# Fitting a minibinder to a bacterial effector-binding domain

The surface this binder covers is a helical face of aromatic residues and methionines, edged with arginines and adjoined by strands and loops that carry further charges. It belongs to a Pseudomonadota protein containing a bacterial transcription activator effector-binding domain.

Target sequence: MTKNIVGSSTELQVTTEHMNVSDSSNNRKIFNLWRHFMMNNYRKLLPYCVDENIIALEEPITRNHIRKWAAIEIASNAEYSTQTDCLEKLTINGEYFGFIHTGTALQFNQVYQQAIDYLRNNNIKIDENRPRLEIMHRDYLPDNPLSKEEFWIPIIM

The starting binder has 73 residues and three helices: SREALDKALDALLDAFLKTLDDLKKNGKDDDESIKKAKEAMMKALDKILEKYVDDDEKKKEIKKWFTKPTRTP

Structure prediction before any mutation:
């Protein structure tokens, strides 16, 4: 898989027992990340996007730190400068296993765990050093049971 | 106004996070209770968007990202 990503990010400190973002301070940082990106940057980026999908990334930094991204995919030949908007570029490369969830956001954690179990049961190792991706399609709404989103898990082949 | 919308969204997030914290502290953070809290949050979000946002596409846009902070590991 190869994707050219433009977005903004924030670094979170997580406990060693939990690689999630349930802590109130982390949740506030992610909320502010998404509000700022969507309110100030998203519409400006639409002419350069390969599609209207919105990408959430979780990038491992250390055992206790992750970087969260709010981002979109741009065309490889897009003439876009990140300097004026304080955005960052990232290129996603390598082997990924892709999953599609059709349903509400309430079901997502269960579906995500089923995907992890599928990889484990098939002896497919997750690459803990590369970003995980969640892709919200144009028509995605968290309370619509017909919503589609993708999630992509980096693997070691 | 943009400021009134931002204040309402901040207040909703704060209320939701307090609800989750209260469930955890009281040992009532089972899957069904969390689901009900998320459903109540989404209903309140719809009311806020109806009050402050006229553009249907803008409402959908805000709904897309509002739940990201609390959804995934």
């Amino acid at each position: 898989m190869t994707k050219n990503i433009v977005g903004s990010s924030t670094e979170l400190q997580v406990t060693t027992e939990h690689m999630n973002v349930s802590d109130s301070s982390n949740n506030r940082k992610i909320f502010n990340l998404w509000r700022h990106f969507m309110m100030n940057n998203y519409r400006k980026l639409l002419p350069y996007c390969v599609d209207e999908n919105i990408i959430a990334l979780e990038e491992p930094i250390t055992r206790n730190h992750i970087r969260k991204w709010a981002a979109i995919e741009i065309a490889s030949n897009a003439e876009y400068s990140t300097q004026t908007d304080c955005l960052e570029k990232l290129t996603i490369n390598g082997e990924y296993f892709g999953f599609i969830h059709t349903g509400t956001a309430l079901q997502f954690n269960q579906v995500y765990q089923q995907a992890i179990d599928y990889l484990r049961n098939n002896n497919i190792k997750i690459d803990e050093n590369r970003p995980r991706l969640e892709i919200m399609h144009r028509d995605y709404l968290p309370d619509n049971p017909l919503s589609k989103e993708e999630f992509w898990i980096p693997i070691i082949m | 106004s943009r400021e009134a919308l931002d204040k309402a969204l901040d207040a909703l997030l704060d209320a939701f996070l307090k609800t989750l914290d209260d469930l955890k502290k009281n040992g009532k953070d089972d899957d069904e209770s969390i689901k009900k809290a998320k459903e109540a949050m989404m209903k309140a979000l719809d009311k806020i968007l109806e009050k402050y946002v006229d553009d249907d596409e803008k409402k959908k846009e805000i709904k897309k990202w509002f739940t990201k902070p609390t959804r995934t590991p």

All structures are computed, and changes in binding reflect a model's assessment of each interface, not measurements. Each variant is compared with the template, the best design up to that point.

## The helical face and neighboring loop

Is Leu13Phe/Lys58Leu/Thr67Val harmful or helpful? Very helpful, the model predicts. In the first helix, Phe13 keeps leucine's contacts with target Arg28 and Phe31 and also reaches Asn27. In the third, Val67 adds target Ala105 to the existing Pro142 contact, while position 58 stays peripheral. An aromatic ring beside Phe31 and a nonpolar replacement for threonine plausibly suit these surroundings, though no change can be credited alone. All three enter the template.

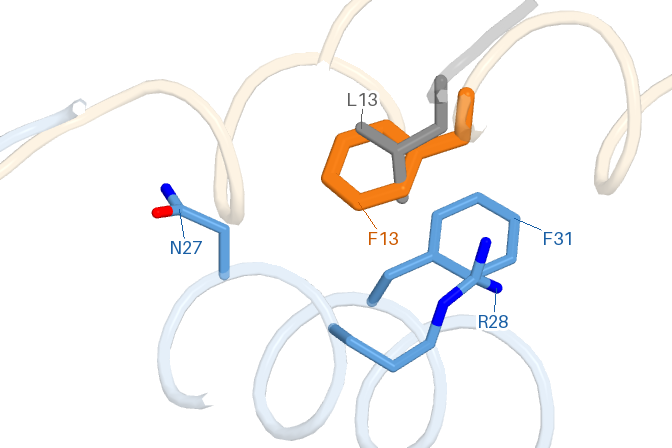
Leu13Phe beside target Asn27, Arg28 and Phe31, with the old side chain gray, the new one orange and target residues blue. Throughout, dashed lines are the polar contacts of just the one model drawn; the text counts only contacts that most of the models share.

Which binds more strongly, Lys64Arg/Trp65Leu/Lys68Met or the template? The template is predicted to, by far. Binder Trp65 spans target Phe31, Trp34, Arg35, Met38 and Met39, and leucine loses Phe31 and Met39. Arg64 trades target Met136 for Ile54, and Met68 gives up salt bridges to target Glu134 and Glu149. Shrinking the central tryptophan is a likely cost, but the three effects cannot be separated.

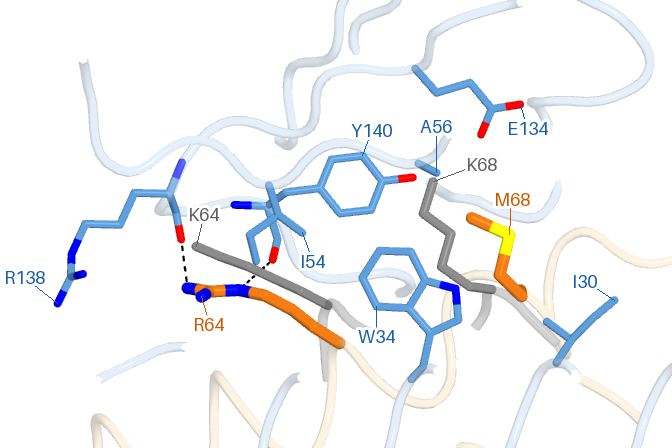
Lys64Arg and Lys68Met among target Ile30, Trp34, Ile54, Ala56, Glu134, Arg138 and Tyr140.

How does Lys60Val affect the thermodynamic favorability of binding? It is essentially unaffected in the prediction. Both side chains rest against target Leu141 from the third helix, suggesting that a short hydrocarbon serves as well as lysine's stem. The template keeps lysine.

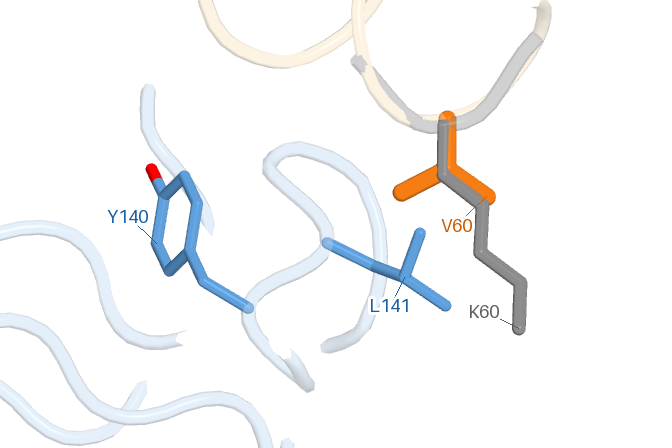
Lys60Val near target Tyr140 and Leu141.

## The first helix and the arginine edge

Does Leu9Arg hurt or help? It hurts greatly, according to the model. Binder Leu9 only grazes target Phe31, but arginine puts a positive charge near target Arg35. Binder Asp10 also loses its salt bridge to target Arg28, and binder Arg2 its contacts with target Met39 and Asn40. Repulsion is a plausible cause, so even a marginal position can be sensitive to charge.

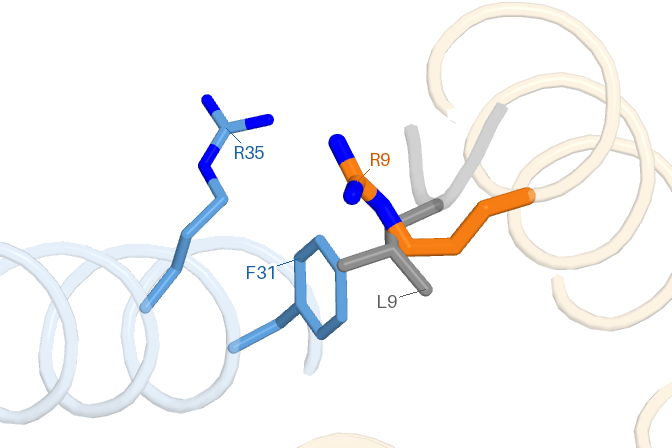
Leu9Arg beside target Phe31 and Arg35.

How does Asp10Tyr rank against the template? Their predicted binding looks equivalent. Tyrosine gives up salt bridges to target Arg28 and Arg35 and lies against Phe31, while binder Asp6 picks up Arg35. The aromatic contact and substitute ion pair may offset the loss. Asp10 stays.

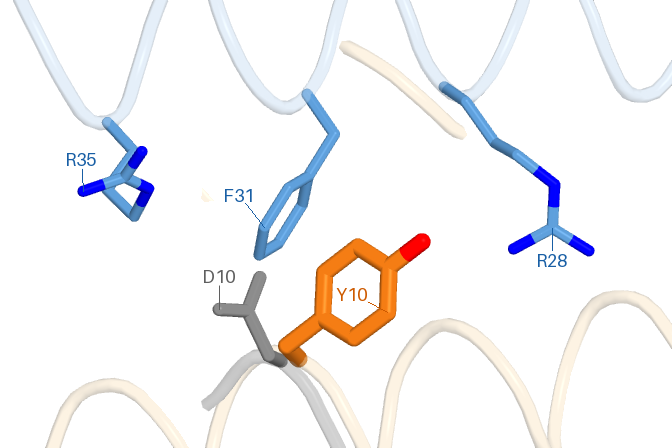
Asp10Tyr with target Arg28, Phe31 and Arg35.

## The binder's ends and outlying contacts

Does binding become more or less favorable with Leu5Val/Lys35Gly/Arg71Lys? Predicted favorability goes down. Binder Val5 loses leucine's faint contact with target Met39, and Gly35 removes most of the second helix's lysine contact with target Leu106. Lys71 preserves arginine's salt bridges to target Glu134 and Glu149. The trimmed side chains, or glycine's tendency to loosen helices, could be responsible, though none of the changes is isolated.

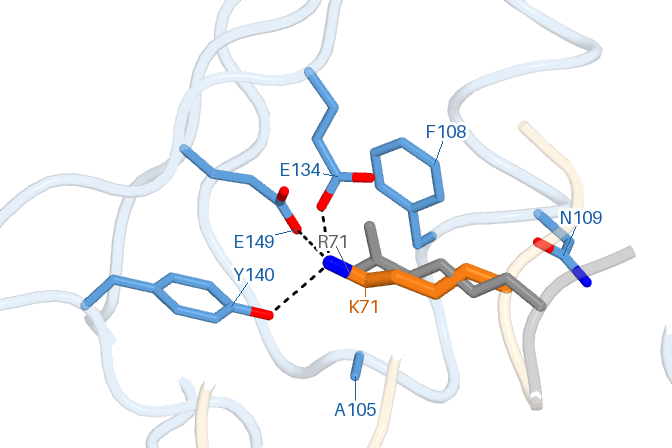
Arg71Lys among target Ala105, Phe108, Asn109, Glu134, Tyr140 and Glu149.

Is Asp46Glu/Glu61Val/Pro73Ala a gain or a loss? A loss, the model suggests. Binder Glu46 remains an acid near target Asp143. Val61 touches target Met38 but forfeits glutamate's contact with Tyr42 and salt bridge to Arg43, and terminal Ala73 lets go of target Met19. Two attachments thus disappear while the like-charge pairing persists, which may explain the result.

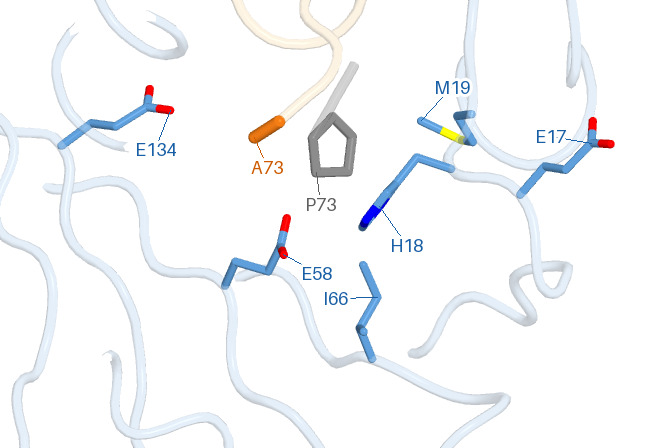
Pro73Ala with target Glu17, His18, Met19, Glu58, Ile66 and Glu134.

Is Arg2Lys/Leu9Ile/Pro73Thr or the template the stronger binder? The template, as modeled. Binder Lys2 loses arginine's contact with target Met39 and hydrogen bond to Asn40. Ile9, like leucine, only skims target Phe31, and Thr73 retains little of proline's contact with target Met19. Salt bridges to target Arg28 and Arg43 also vanish elsewhere, so the cost may be spread across the interface.

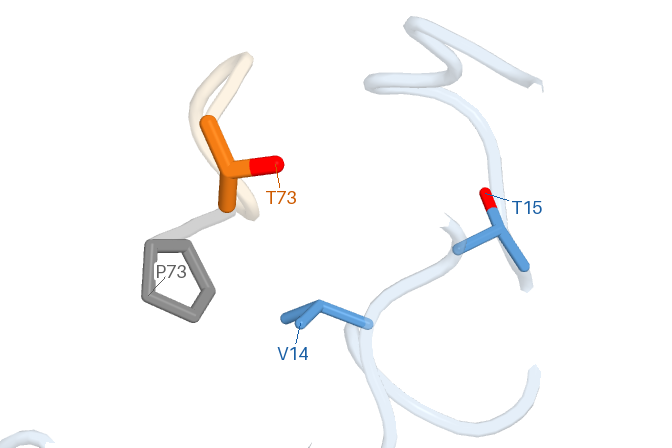
Pro73Thr with target Val14 and Thr15, the old binder overlaid on the new pose.

What does Asp6Tyr do to the favorability of binding? The computed favorability holds steady. Binder Asp6 only brushes target Arg35 and Met39, whereas tyrosine settles against Met39. Extra contact at this edge of the first helix apparently adds little, and the change is not kept.

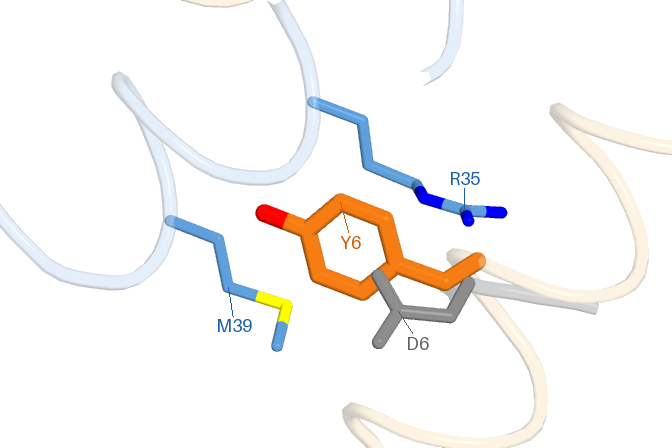
Asp6Tyr beside target Arg35 and Met39.

## The third helix and its surroundings

Is Lys68Glu harmful or helpful? Helpful, by prediction. The binder's lysine touches target Trp34, Ala56 and Met136 and pairs with Glu134 and Glu149. Glutamate instead lies against target Ile30 and Trp34 and forms a salt bridge with the target's own Lys68. That pairing may suit the site better, but the contacts do not fully explain the gain, since the new acid also sits near target Glu134. Glu68 joins the template.

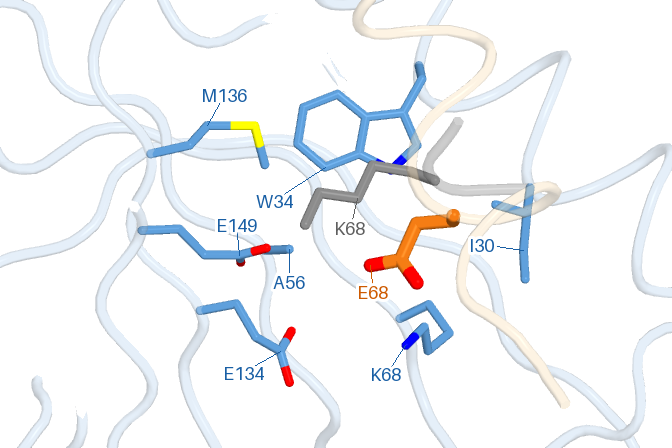
Binder Lys68Glu among target Ile30, Trp34, Ala56, Lys68, Glu134, Met136 and Glu149.

Where does Lys60Glu/Phe66Leu/Pro69Leu stand against the template? Its predicted binding is much weaker. In this template, binder Lys60 pairs with target Asp139, a salt bridge that glutamate cannot make. Leu66 still meets target Phe31. Leu69 contacts target Asn27, Ile30 and Phe31, where proline only brushed Val21. Binder Trp65 loses Phe31, so the bulkier Leu69 may be displacing a useful contact, although the charge reversal or the lost Phe66 ring could also matter.

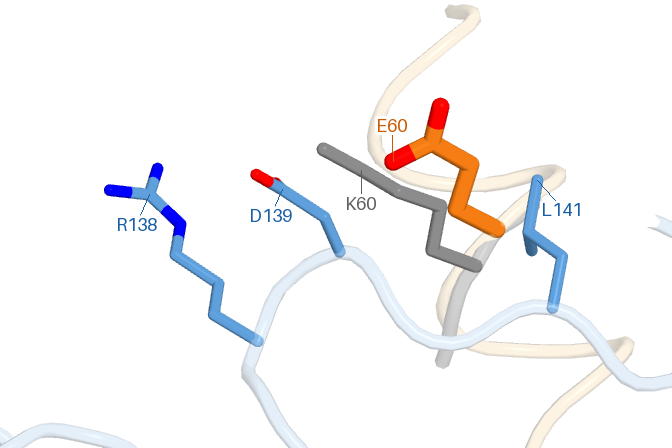
Lys60Glu near target Arg138, Asp139 and Leu141.

How does the favorability of binding respond to Leu17Lys/Asp46Asn/Arg71Ala? It falls sharply in the model. Binder Ala71 loses arginine's salt bridges to target Glu134 and Glu149 and its contacts with Ala105 and Phe108. Lys17 abandons leucine's place against target Ser24 and Asn27. Asn46 removes a like charge near target Asp143, but any benefit is outweighed. The binder shifts position, which is consistent with losing an anchor, though Arg71's share is uncertain.

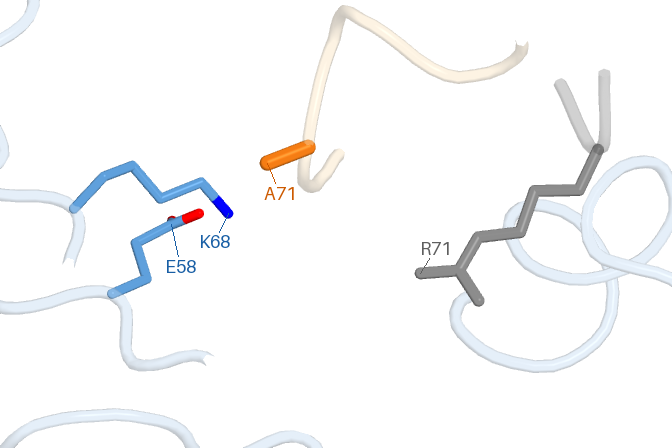
Arg71Ala with target Glu58 and Lys68, the old binder overlaid on the new pose.

Does Asp21Lys/Lys64Arg/Trp65Met help or harm? It is predicted to do considerable harm. Binder Lys21 loses aspartate's hydrogen bond to target Ser24. Arg64 keeps lysine's hydrogen bonds to the target backbone but loses Met38 and Met136. Met65 no longer reaches target Phe31 or Trp34, suggesting that a flexible chain cannot replace the broad indole ring. Both replacements of Trp65 come with Lys64Arg, however, so either position could be at fault.

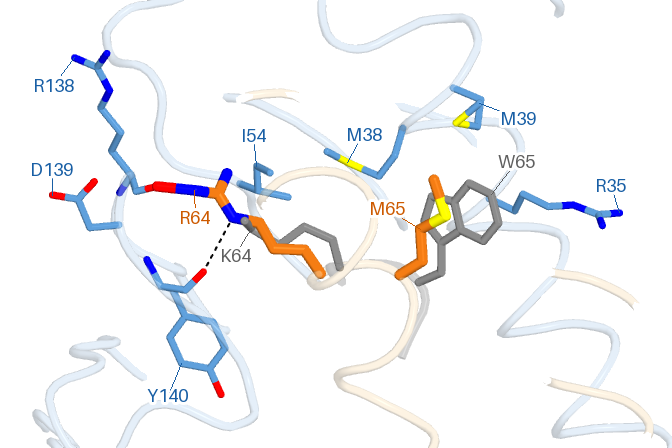
Lys64Arg and Trp65Met among target Arg35, Met38, Met39, Ile54, Arg138, Asp139 and Tyr140.

Which holds the target more tightly, Asp10Asn/Met42Trp/Pro69Tyr or the template? The prediction favors the template. Binder Asn10 drops the salt bridges to target Arg28 and Arg35, though Asp10Tyr loses these without apparent cost. Trp42 touches target Pro142 where methionine touched Asp143. Tyr69 lies against target Asn27, Ile30 and Phe31 and adds hydrogen bonds to their stretch of backbone, while binder Trp65 loses target Trp34. As with Leu69, added bulk may disturb the tryptophan, though this is not tested alone.

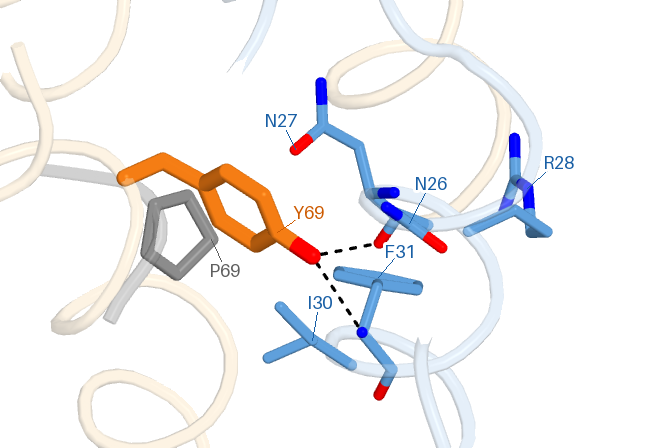
Pro69Tyr beside target Asn26, Asn27, Arg28, Ile30 and Phe31.

## The rim and the tail

Does Glu39Lys alter the favorability of binding? It is predicted to stay about the same. Either side chain reaches from the second helix to target Leu106. That contact probably uses the hydrocarbon stem, leaving the charge unimportant. The template retains glutamate.

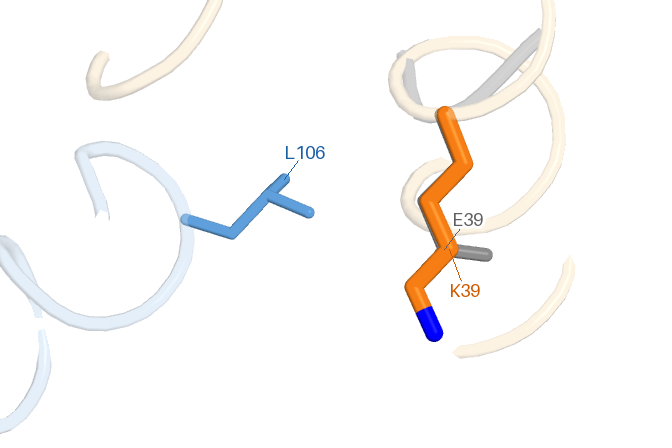
Glu39Lys beside target Leu106.

Is Thr72Asn harmful or helpful? Neither, as far as the model can tell. In the binder's tail, threonine rests against target Met19, Asn20 and Val21, while asparagine makes only glancing contacts with Val21, Asn27, Ile30 and Asn109. The threonine contacts seem dispensable, but the change offers no gain and is not adopted.

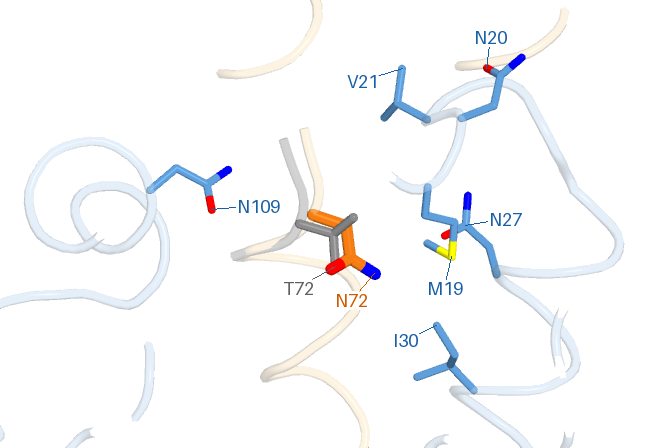
Thr72Asn among target Met19, Asn20, Val21, Asn27, Ile30 and Asn109.

## What the target asks of a binder

The best design carries Leu13Phe/Lys58Leu/Thr67Val/Lys68Glu. It has a confidently modeled interface and is predicted to bind far better than the starting binder.

Its sequence is: SREALDKALDALFDAFLKTLDDLKKNGKDDDESIKKAKEAMMKALDKILEKYVDDDELKKEIKKWFVEPTRTP

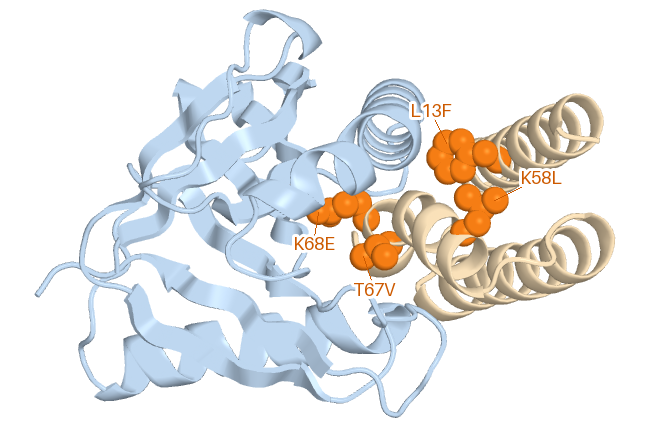
The final complex, with the target pale blue, the binder pale orange and side chains that differ from the start shown as orange spheres.

The predictions favor aromatic cover of the target's helical face, with binder Trp65 across Phe31, Trp34, Arg35, Met38 and Met39, and binder Phe13 and Phe66 beside Phe31. Nonpolar Val67 and Lys64, which hydrogen-bonds to the target backbone, engage the adjoining loop. They also favor local charge matching: binder Glu61 by target Arg43, Glu68 by the target's Lys68, and a long positive side chain at binder position 71 by target Glu134 and Glu149. Of these residues, only Glu68 has support from a single change.

Binder positions 6, 10, 39, 60 and 72 each tolerate the single change tried, without predicted gain. The clearest thing to avoid is arginine at binder position 9, close to target Arg35. Evidence from combined changes also argues against shrinking Trp65 alongside Lys64Arg, enlarging Pro69, putting an acid at position 60 near target Asp139, or cutting Arg71 back to alanine.